User: Here is the target, a xylose isomerase-like TIM barrel domain-containing protein from Vagococcus: MKPNISLQLWSLQEECQKDLLKTLEKVKAIGYEGVEFYDYFDYSAETLKAKLVELDLVVSSSHVSFQKLTETFDETLAFEQALGNQRIVVPYLQGESLADWQGYFETLKVLAPKIKAAGLQLLYHNHSHELTTFPEVDLLAQLIATVPEVRLEVDTYWLAEAGVPELPWLQKHQEQIELLHIKDLLMTETGSQSTEIGQGQLPIRSYLSFAKARKMPWIVVEQEAFQEHQPLISAEINLKAIKELLEEVYKDD

And the starting 66-residue minibinder: QKLSPEQERKMKRLIKEMYDAEKRIKENGGSQKRFLKKFRQKAKANGLTSKEYLRALNILMDMFYH

Folding the sequences together gives this model.
Amino acid sequence: MKPNISLQLWSLQEECQKDLLKTLEKVKAIGYEGVEFYDYFDYSAETLKAKLVELDLVVSSSHVSFQKLTETFDETLAFEQALGNQRIVVPYLQGESLADWQGYFETLKVLAPKIKAAGLQLLYHNHSHELTTFPEVDLLAQLIATVPEVRLEVDTYWLAEAGVPELPWLQKHQEQIELLHIKDLLMTETGSQSTEIGQGQLPIRSYLSFAKARKMPWIVVEQEAFQEHQPLISAEINLKAIKELLEEVYKDD
Amino acid sequence: QKLSPEQERKMKRLIKEMYDAEKRIKENGGSQKRFLKKFRQKAKANGLTSKEYLRALNILMDMFYH
């Protein structure tokens, strides 16, 4: 069964800052089946849930800060439950030492069973620094080894940017990967940028084959840099491109 | 454990300064490494612990990285 396609709203930052509810309407009109939040812009869970129901739009996941989870856990959990979210994703952590990271892992080790008992999943979304900051250390591997309930939202763009062979890494950790962030990579003279799916150099089809083998219910699309198109246009292009690739990958279903 | 009201005010000021600096780096292409070193030193000068600095840092990172 083909996955549903969600858009990480970080791809539409200016639109969301101007009018989150109108942006949700536009995302549904483009044809996305779900969204991943990064900010609620002071809307209540009740208001957002009502809008999502009206639009027939689903929350695939939500980026929720480590600070909110640790300092306002009960309130944060209640919000995500009222929103109808099933997946709480910590999007970024930064530490100066391995001991700092071990401290984060111990905190998540306490919180993850509580989140699971409430019927939700705790995930971590990677960038590059988890793989590059400490020589010969994979902090994502340490996280999943330390916290057996945690799953990963793997951003393959940031794996590639870190110099990690993405497909071997995905295979090695396949049992702990719940979601993928899919964005393509354009190499420029000043470094890498995200771009529309199909316009960069990443093997997106291979990542979707991995998702099929894992029977993932969602694929999360993201784009953070825009070279030729406004963000809403890029979101539309990305949806079309990923649907075409999914038709090919799921051809024998 | 929660910060005192005075520590919370110092933390908010630090976060705002770090936000303005990170925004300039993203707009003009600066070194995040140099920025982090500067604000670690500033946190220490304001009497904040390493734990309090890491809290500020991660609040800031959530504003820029998803």

Where do they meet?

Expert: The binder's third helix lies along target residues Tyr92 to Glu96 and reaches Ser65, Gln67, Glu71, Asp100 and Tyr104. Its tail sits by the target's Trp10, Tyr38, His63, Pro91 and His127. Every structure and effect here is computed rather than measured.

User: Binder Tyr53 rests against target Glu96, and binder Met61 against target Tyr92. How would changing tyrosine 53 to leucine and methionine 61 to glutamine affect the interaction?

Expert: It is predicted to weaken greatly, so the start remains the parent, the design to build on. Gln61 still meets Tyr92, but Leu53 has no stable partner. Losing the ring may matter, though the replacements aren't separated.

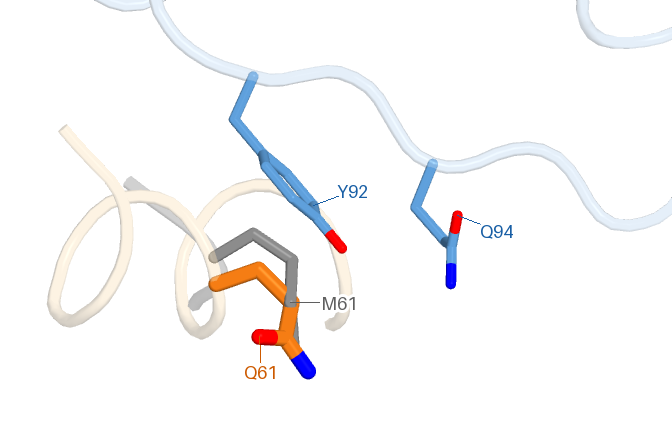
Methionine 61 to glutamine near target Tyr92 and Gln94, with the old side chain gray, the new orange and target residues blue. In every panel, a dashed line is a polar contact in that particular model; the text counts only contacts that most of the models share.

User: Binder Ser50 has no lasting contact, and Phe64 grazes target Trp10. Do serine 50 to histidine and phenylalanine 64 to leucine push affinity up or down?

Expert: Up, in the prediction, making this the parent. His50 reaches target Glu96 and hydrogen-bonds to Asp100, while Leu64 still only grazes Trp10. A longer hydrogen-bond donor plausibly suits this acidic patch, although either replacement could contribute.

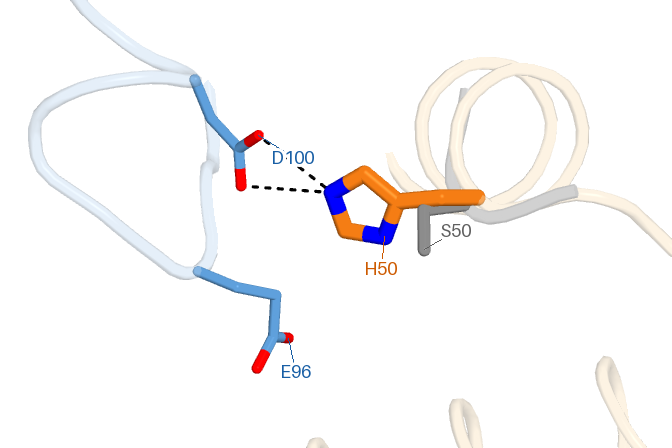
Serine 50 to histidine beside target Glu96 and Asp100.

User: Asn28, in the binder's first helix, has no regular target partner; Tyr53 now hydrogen-bonds to target Glu96. Estimate whether asparagine 28 to lysine with tyrosine 53 to phenylalanine improves, impairs or maintains binding.

Expert: It improves predicted binding, and both carry forward. Lys28 gains no contact, and Phe53 lies against Glu96 without the hydrogen bond. The hydroxyl seems dispensable, but the contacts don't explain the gain.

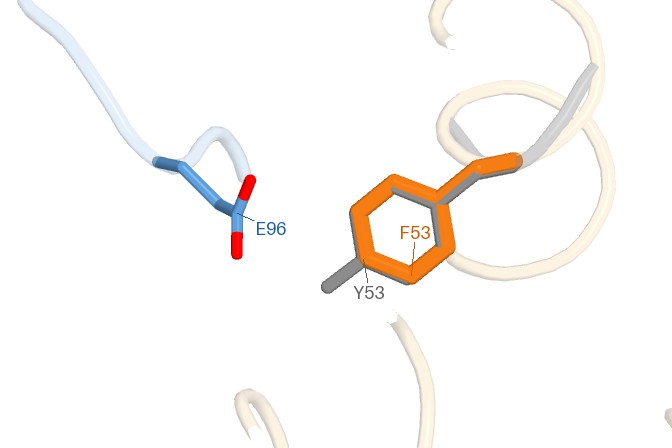
Tyrosine 53 to phenylalanine beside target Glu96.

User: Binder Leu64 brushes target Trp10, and Tyr65 sits against target Tyr92 and His127. Where does leucine 64 to isoleucine with tyrosine 65 to histidine stand?

Expert: About level with the parent in predicted binding, so neither is kept. The contacts persist, suggesting that histidine's polar ring can stand in for tyrosine's.

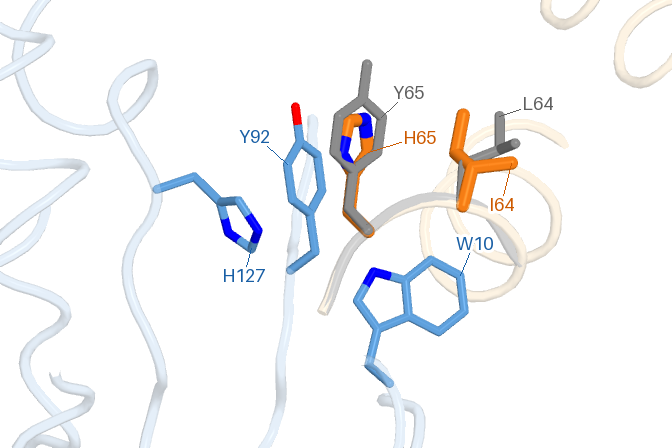
Tyrosine 65 to histidine and leucine 64 to isoleucine, with target Trp10, Tyr92 and His127.

User: Binder Leu57 meets target Gln94. His66 nestles among target Trp10, Tyr38 and Pro91 and hydrogen-bonds to His63. What would leucine 57 to glycine and histidine 66 to asparagine do?

Expert: They would sharply weaken modelled binding. Gly57 hardly reaches Gln94, and Asn66 keeps Trp10 and the His63 bond but loses Tyr38 and Pro91. Both smaller residues probably leave gaps, and glycine may loosen the helix.

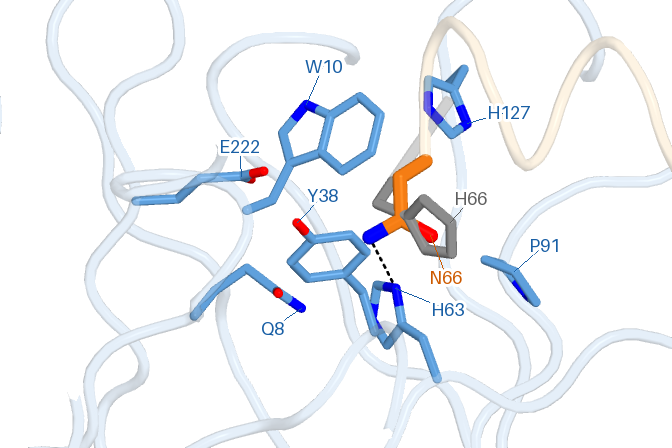
Histidine 66 to asparagine amid target Trp10, Tyr38, His63 and Pro91.

User: Leu36, in the binder's second helix, touches target Gln94, and His50 bonds to target Asp100. Which way do leucine 36 to valine and histidine 50 to phenylalanine move affinity?

Expert: Down, as computed. Both keep their neighbors, but phenylalanine cannot hydrogen-bond to Asp100, which may account for the drop.

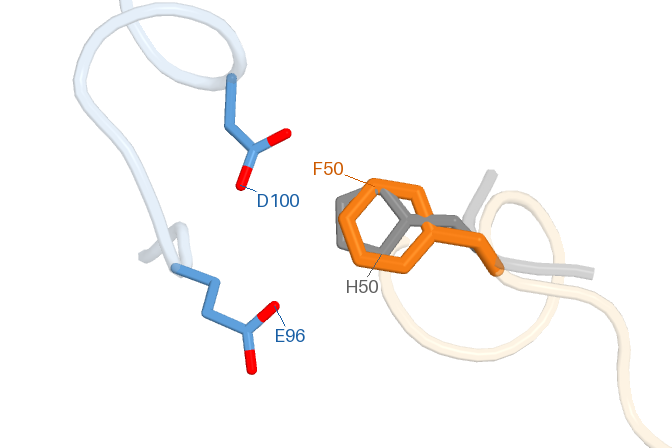
Histidine 50 to phenylalanine beside target Glu96 and Asp100.

User: Binder Leu54 leans on target Asp100. Asn58 touches target Leu93 and hydrogen-bonds to Tyr104 and the Gln94 backbone. What is your estimate for leucine 54 to proline with asparagine 58 to glutamate?

Expert: Predicted binding is severely impaired. The binder cannot be placed reliably, so its contacts are unknown. Proline may disrupt the helix, and glutamate lacks asparagine's hydrogen-donating amide.

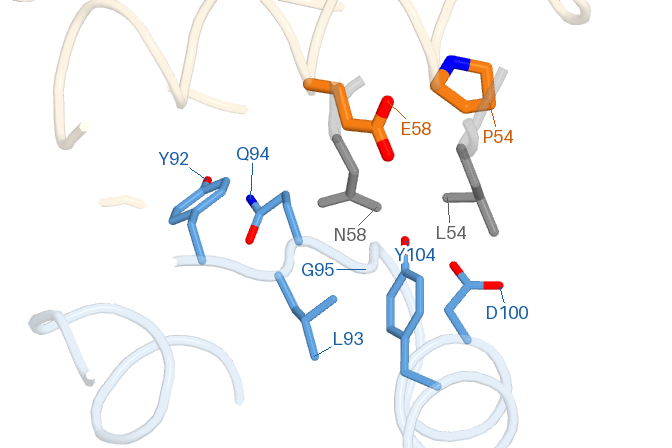
Asparagine 58 to glutamate and leucine 54 to proline, with target Leu93, Gln94, Asp100 and Tyr104.

User: Binder Phe53 and Leu54 contact target Glu96 and Asp100, respectively. How does phenylalanine 53 to asparagine with leucine 54 to valine compare with the parent?

Expert: It is predicted to fall far behind. Asn53 holds no stable contact, and Val54 only skims target Gln94, Glu96, Asp100 and Tyr104. These shorter side chains probably fit less closely, and both are less suited to a helix.

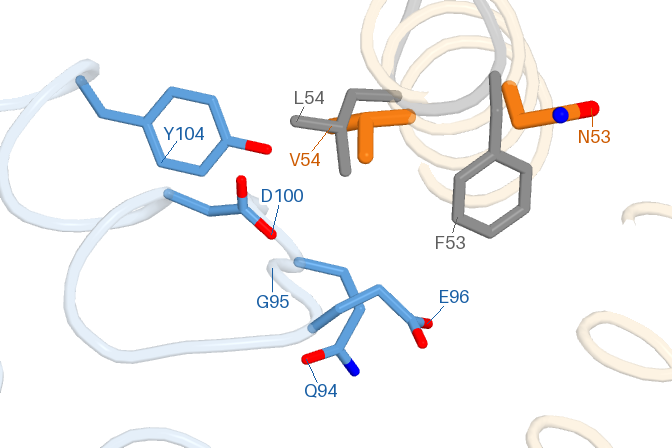
Leucine 54 to valine and phenylalanine 53 to asparagine, with target Gln94, Glu96, Asp100 and Tyr104.

User: With binder Phe53 on target Glu96 and Ile59 on target Gln67, how would phenylalanine 53 to lysine and isoleucine 59 to asparagine change the interaction?

Expert: It is expected to weaken. Lys53 forms a salt bridge with Glu96, but Asn59 scarcely reaches Gln67, and binder His50 and Arg55 lose packing against target Asp100 and Glu71. The new charge pair apparently doesn't compensate.

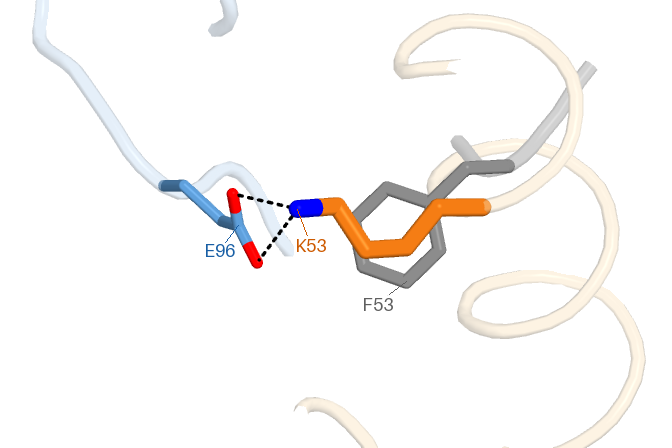
Phenylalanine 53 to lysine beside target Glu96.

User: Binder Asn58 bonds to target Gln94 and Tyr104, and His66 to target His63. Does affinity rise or fall with asparagine 58 to isoleucine and histidine 66 to phenylalanine?

Expert: Computed affinity falls steeply. Ile58 touches the target's Phe66 and Tyr104 without hydrogen bonds. The binder's new Phe66 loses the histidine's pocket contacts, making only a backbone bond to target His127. Both sites seem to need polar partners.

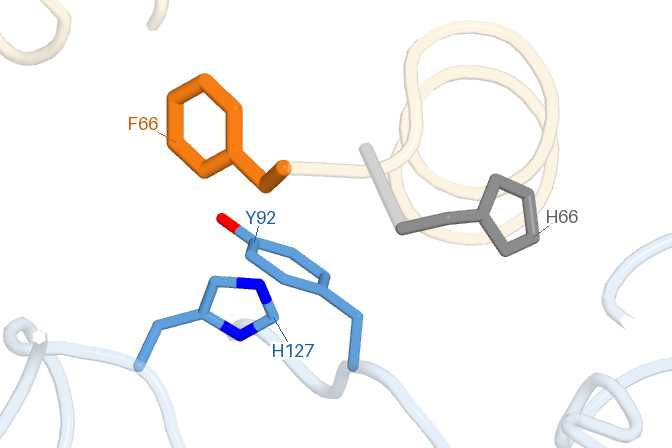
Histidine 66 to phenylalanine near target Tyr92 and His127, with the old binder laid onto the new pose.

User: Binder Ile59 meets target Gln67, and Tyr65 meets target Tyr92 and His127. Would isoleucine 59 to glutamine with tyrosine 65 to phenylalanine improve, impair or maintain binding?

Expert: It impairs modelled binding. Both keep their partners, so the contacts offer no clear explanation.

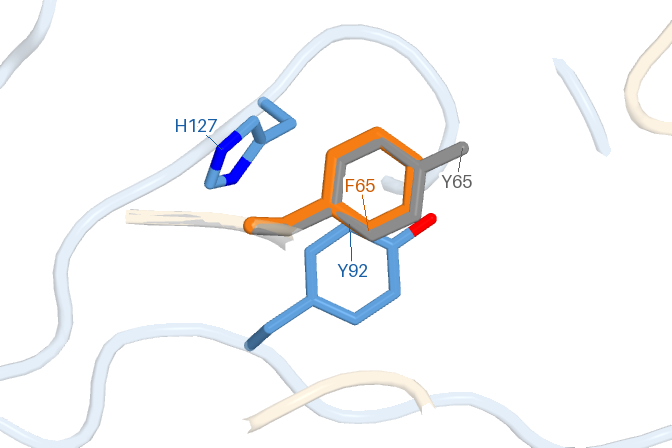
Tyrosine 65 to phenylalanine beside target Tyr92 and His127.

User: Binder Ile59 and Asp62 rest on target Gln67 and Ser65. Where does isoleucine 59 to threonine with aspartate 62 to serine place the design?

Expert: Roughly level in the prediction, so the parent stays. Thr59 just brushes Gln67, as Ser62 does Ser65 and Gln67, suggesting that close packing here isn't essential.

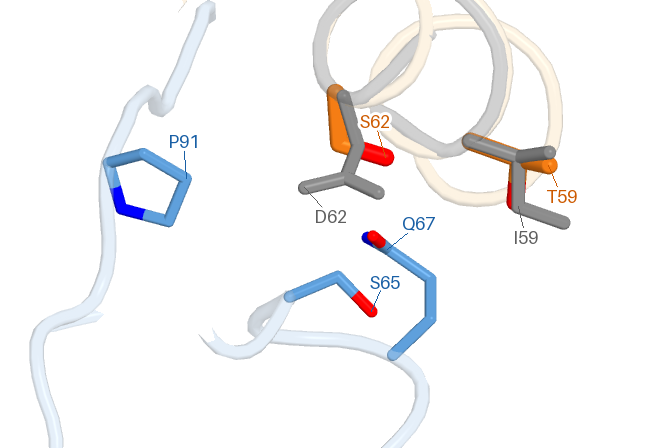
Aspartate 62 to serine and isoleucine 59 to threonine, with target Ser65, Gln67 and Pro91.

User: Binder Asn58 bonds to target Gln94 and Tyr104, while Leu64 skims target Trp10. What effect would asparagine 58 to leucine and leucine 64 to glutamate have?

Expert: They would weaken predicted binding. Leu58 fits against target Phe66, Leu93 and Tyr104, and Glu64 remains marginal. Nonpolar packing again seems a poor exchange for the hydrogen bonds, though the added charge could also matter.

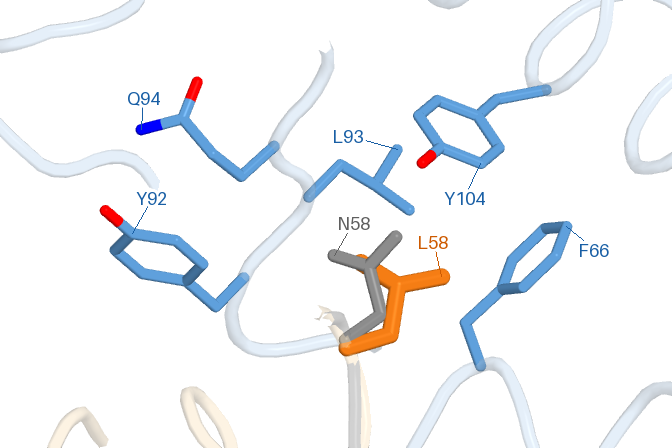
Asparagine 58 to leucine among target Phe66, Leu93, Gln94 and Tyr104.

User: Binder Leu54 lies on target Asp100, and Tyr65 on target Tyr92 and His127. Do leucine 54 to arginine and tyrosine 65 to glutamate raise or lower affinity?

Expert: They lower predicted affinity greatly, leaving no trustworthy arrangement to inspect. Arginine may be too long for the site, and glutamate gives up ring packing.

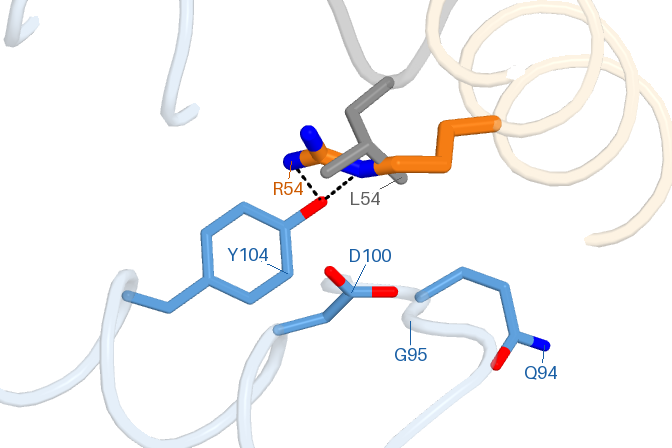
Leucine 54 to arginine near target Gln94, Gly95, Asp100 and Tyr104.

User: Binder Leu60 has no consistent contact, and Asp62 touches target Ser65. Estimate how leucine 60 to valine with aspartate 62 to asparagine affects binding.

Expert: Computed binding improves, and this becomes the parent. Val60 gains no partner, Asn62 stays on Ser65, and binder Leu36 takes over from Phe53 against target Glu96. Removing a negative charge may help near an acidic target, but serine at 62 brought no gain in its pairing, so the cause is uncertain.

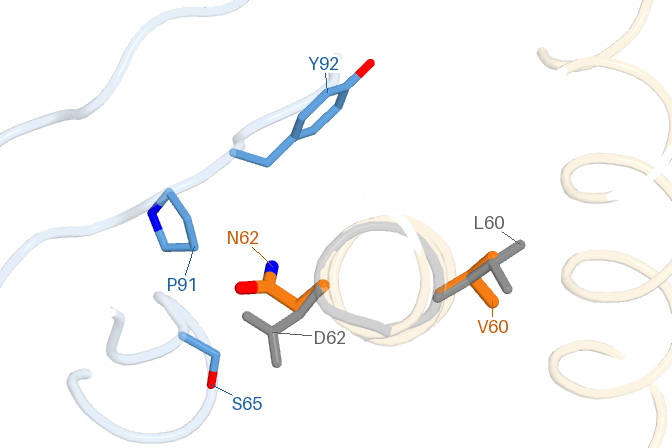
Aspartate 62 to asparagine and leucine 60 to valine, with target Ser65, Pro91 and Tyr92.

User: Which design is best overall?

Expert: This one, predicted to bind far better than the start: QKLSPEQERKMKRLIKEMYDAEKRIKEKGGSQKRFLKKFRQKAKANGLTHKEFLRALNIVMNMLYH

It carries Lys28, His50, Phe53, Val60, Asn62 and Leu64.

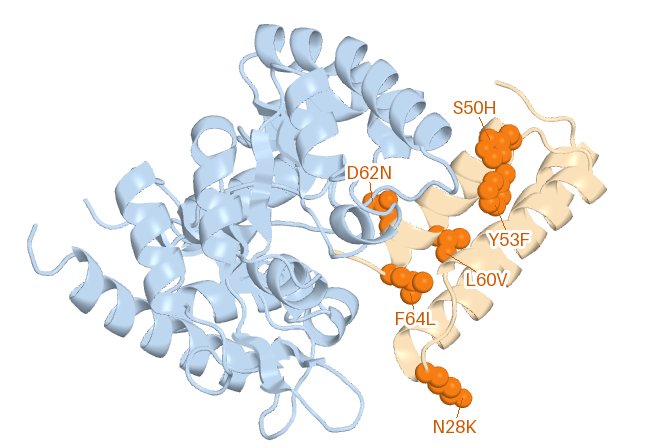
The final complex, with the target pale blue, the binder pale orange and side chains that differ from the start as orange spheres.

User: What does this target want from a binder?

Expert: Since replacements come in pairs, individual preferences are inferred. The predictions favor hydrogen-bonding side chains at three binder positions: His50 for target Asp100, Asn58 for target Tyr104 and the Gln94 backbone, and His66 for the pocket at target His63.

Around these, they favor leucines at 54 and 57, an aromatic ring at 53, methionine at 61, and tyrosine or histidine at 65. Binder Arg40 and Arg55 form salt bridges with target Glu96 and Glu71, though neither is varied. Position 62 accepts several small polar residues, and 59 isoleucine or threonine.

The predictions disfavor nonpolar replacements at the three hydrogen-bonding positions, losing the rings at 53, 65 or 66, and proline or glycine within the third helix.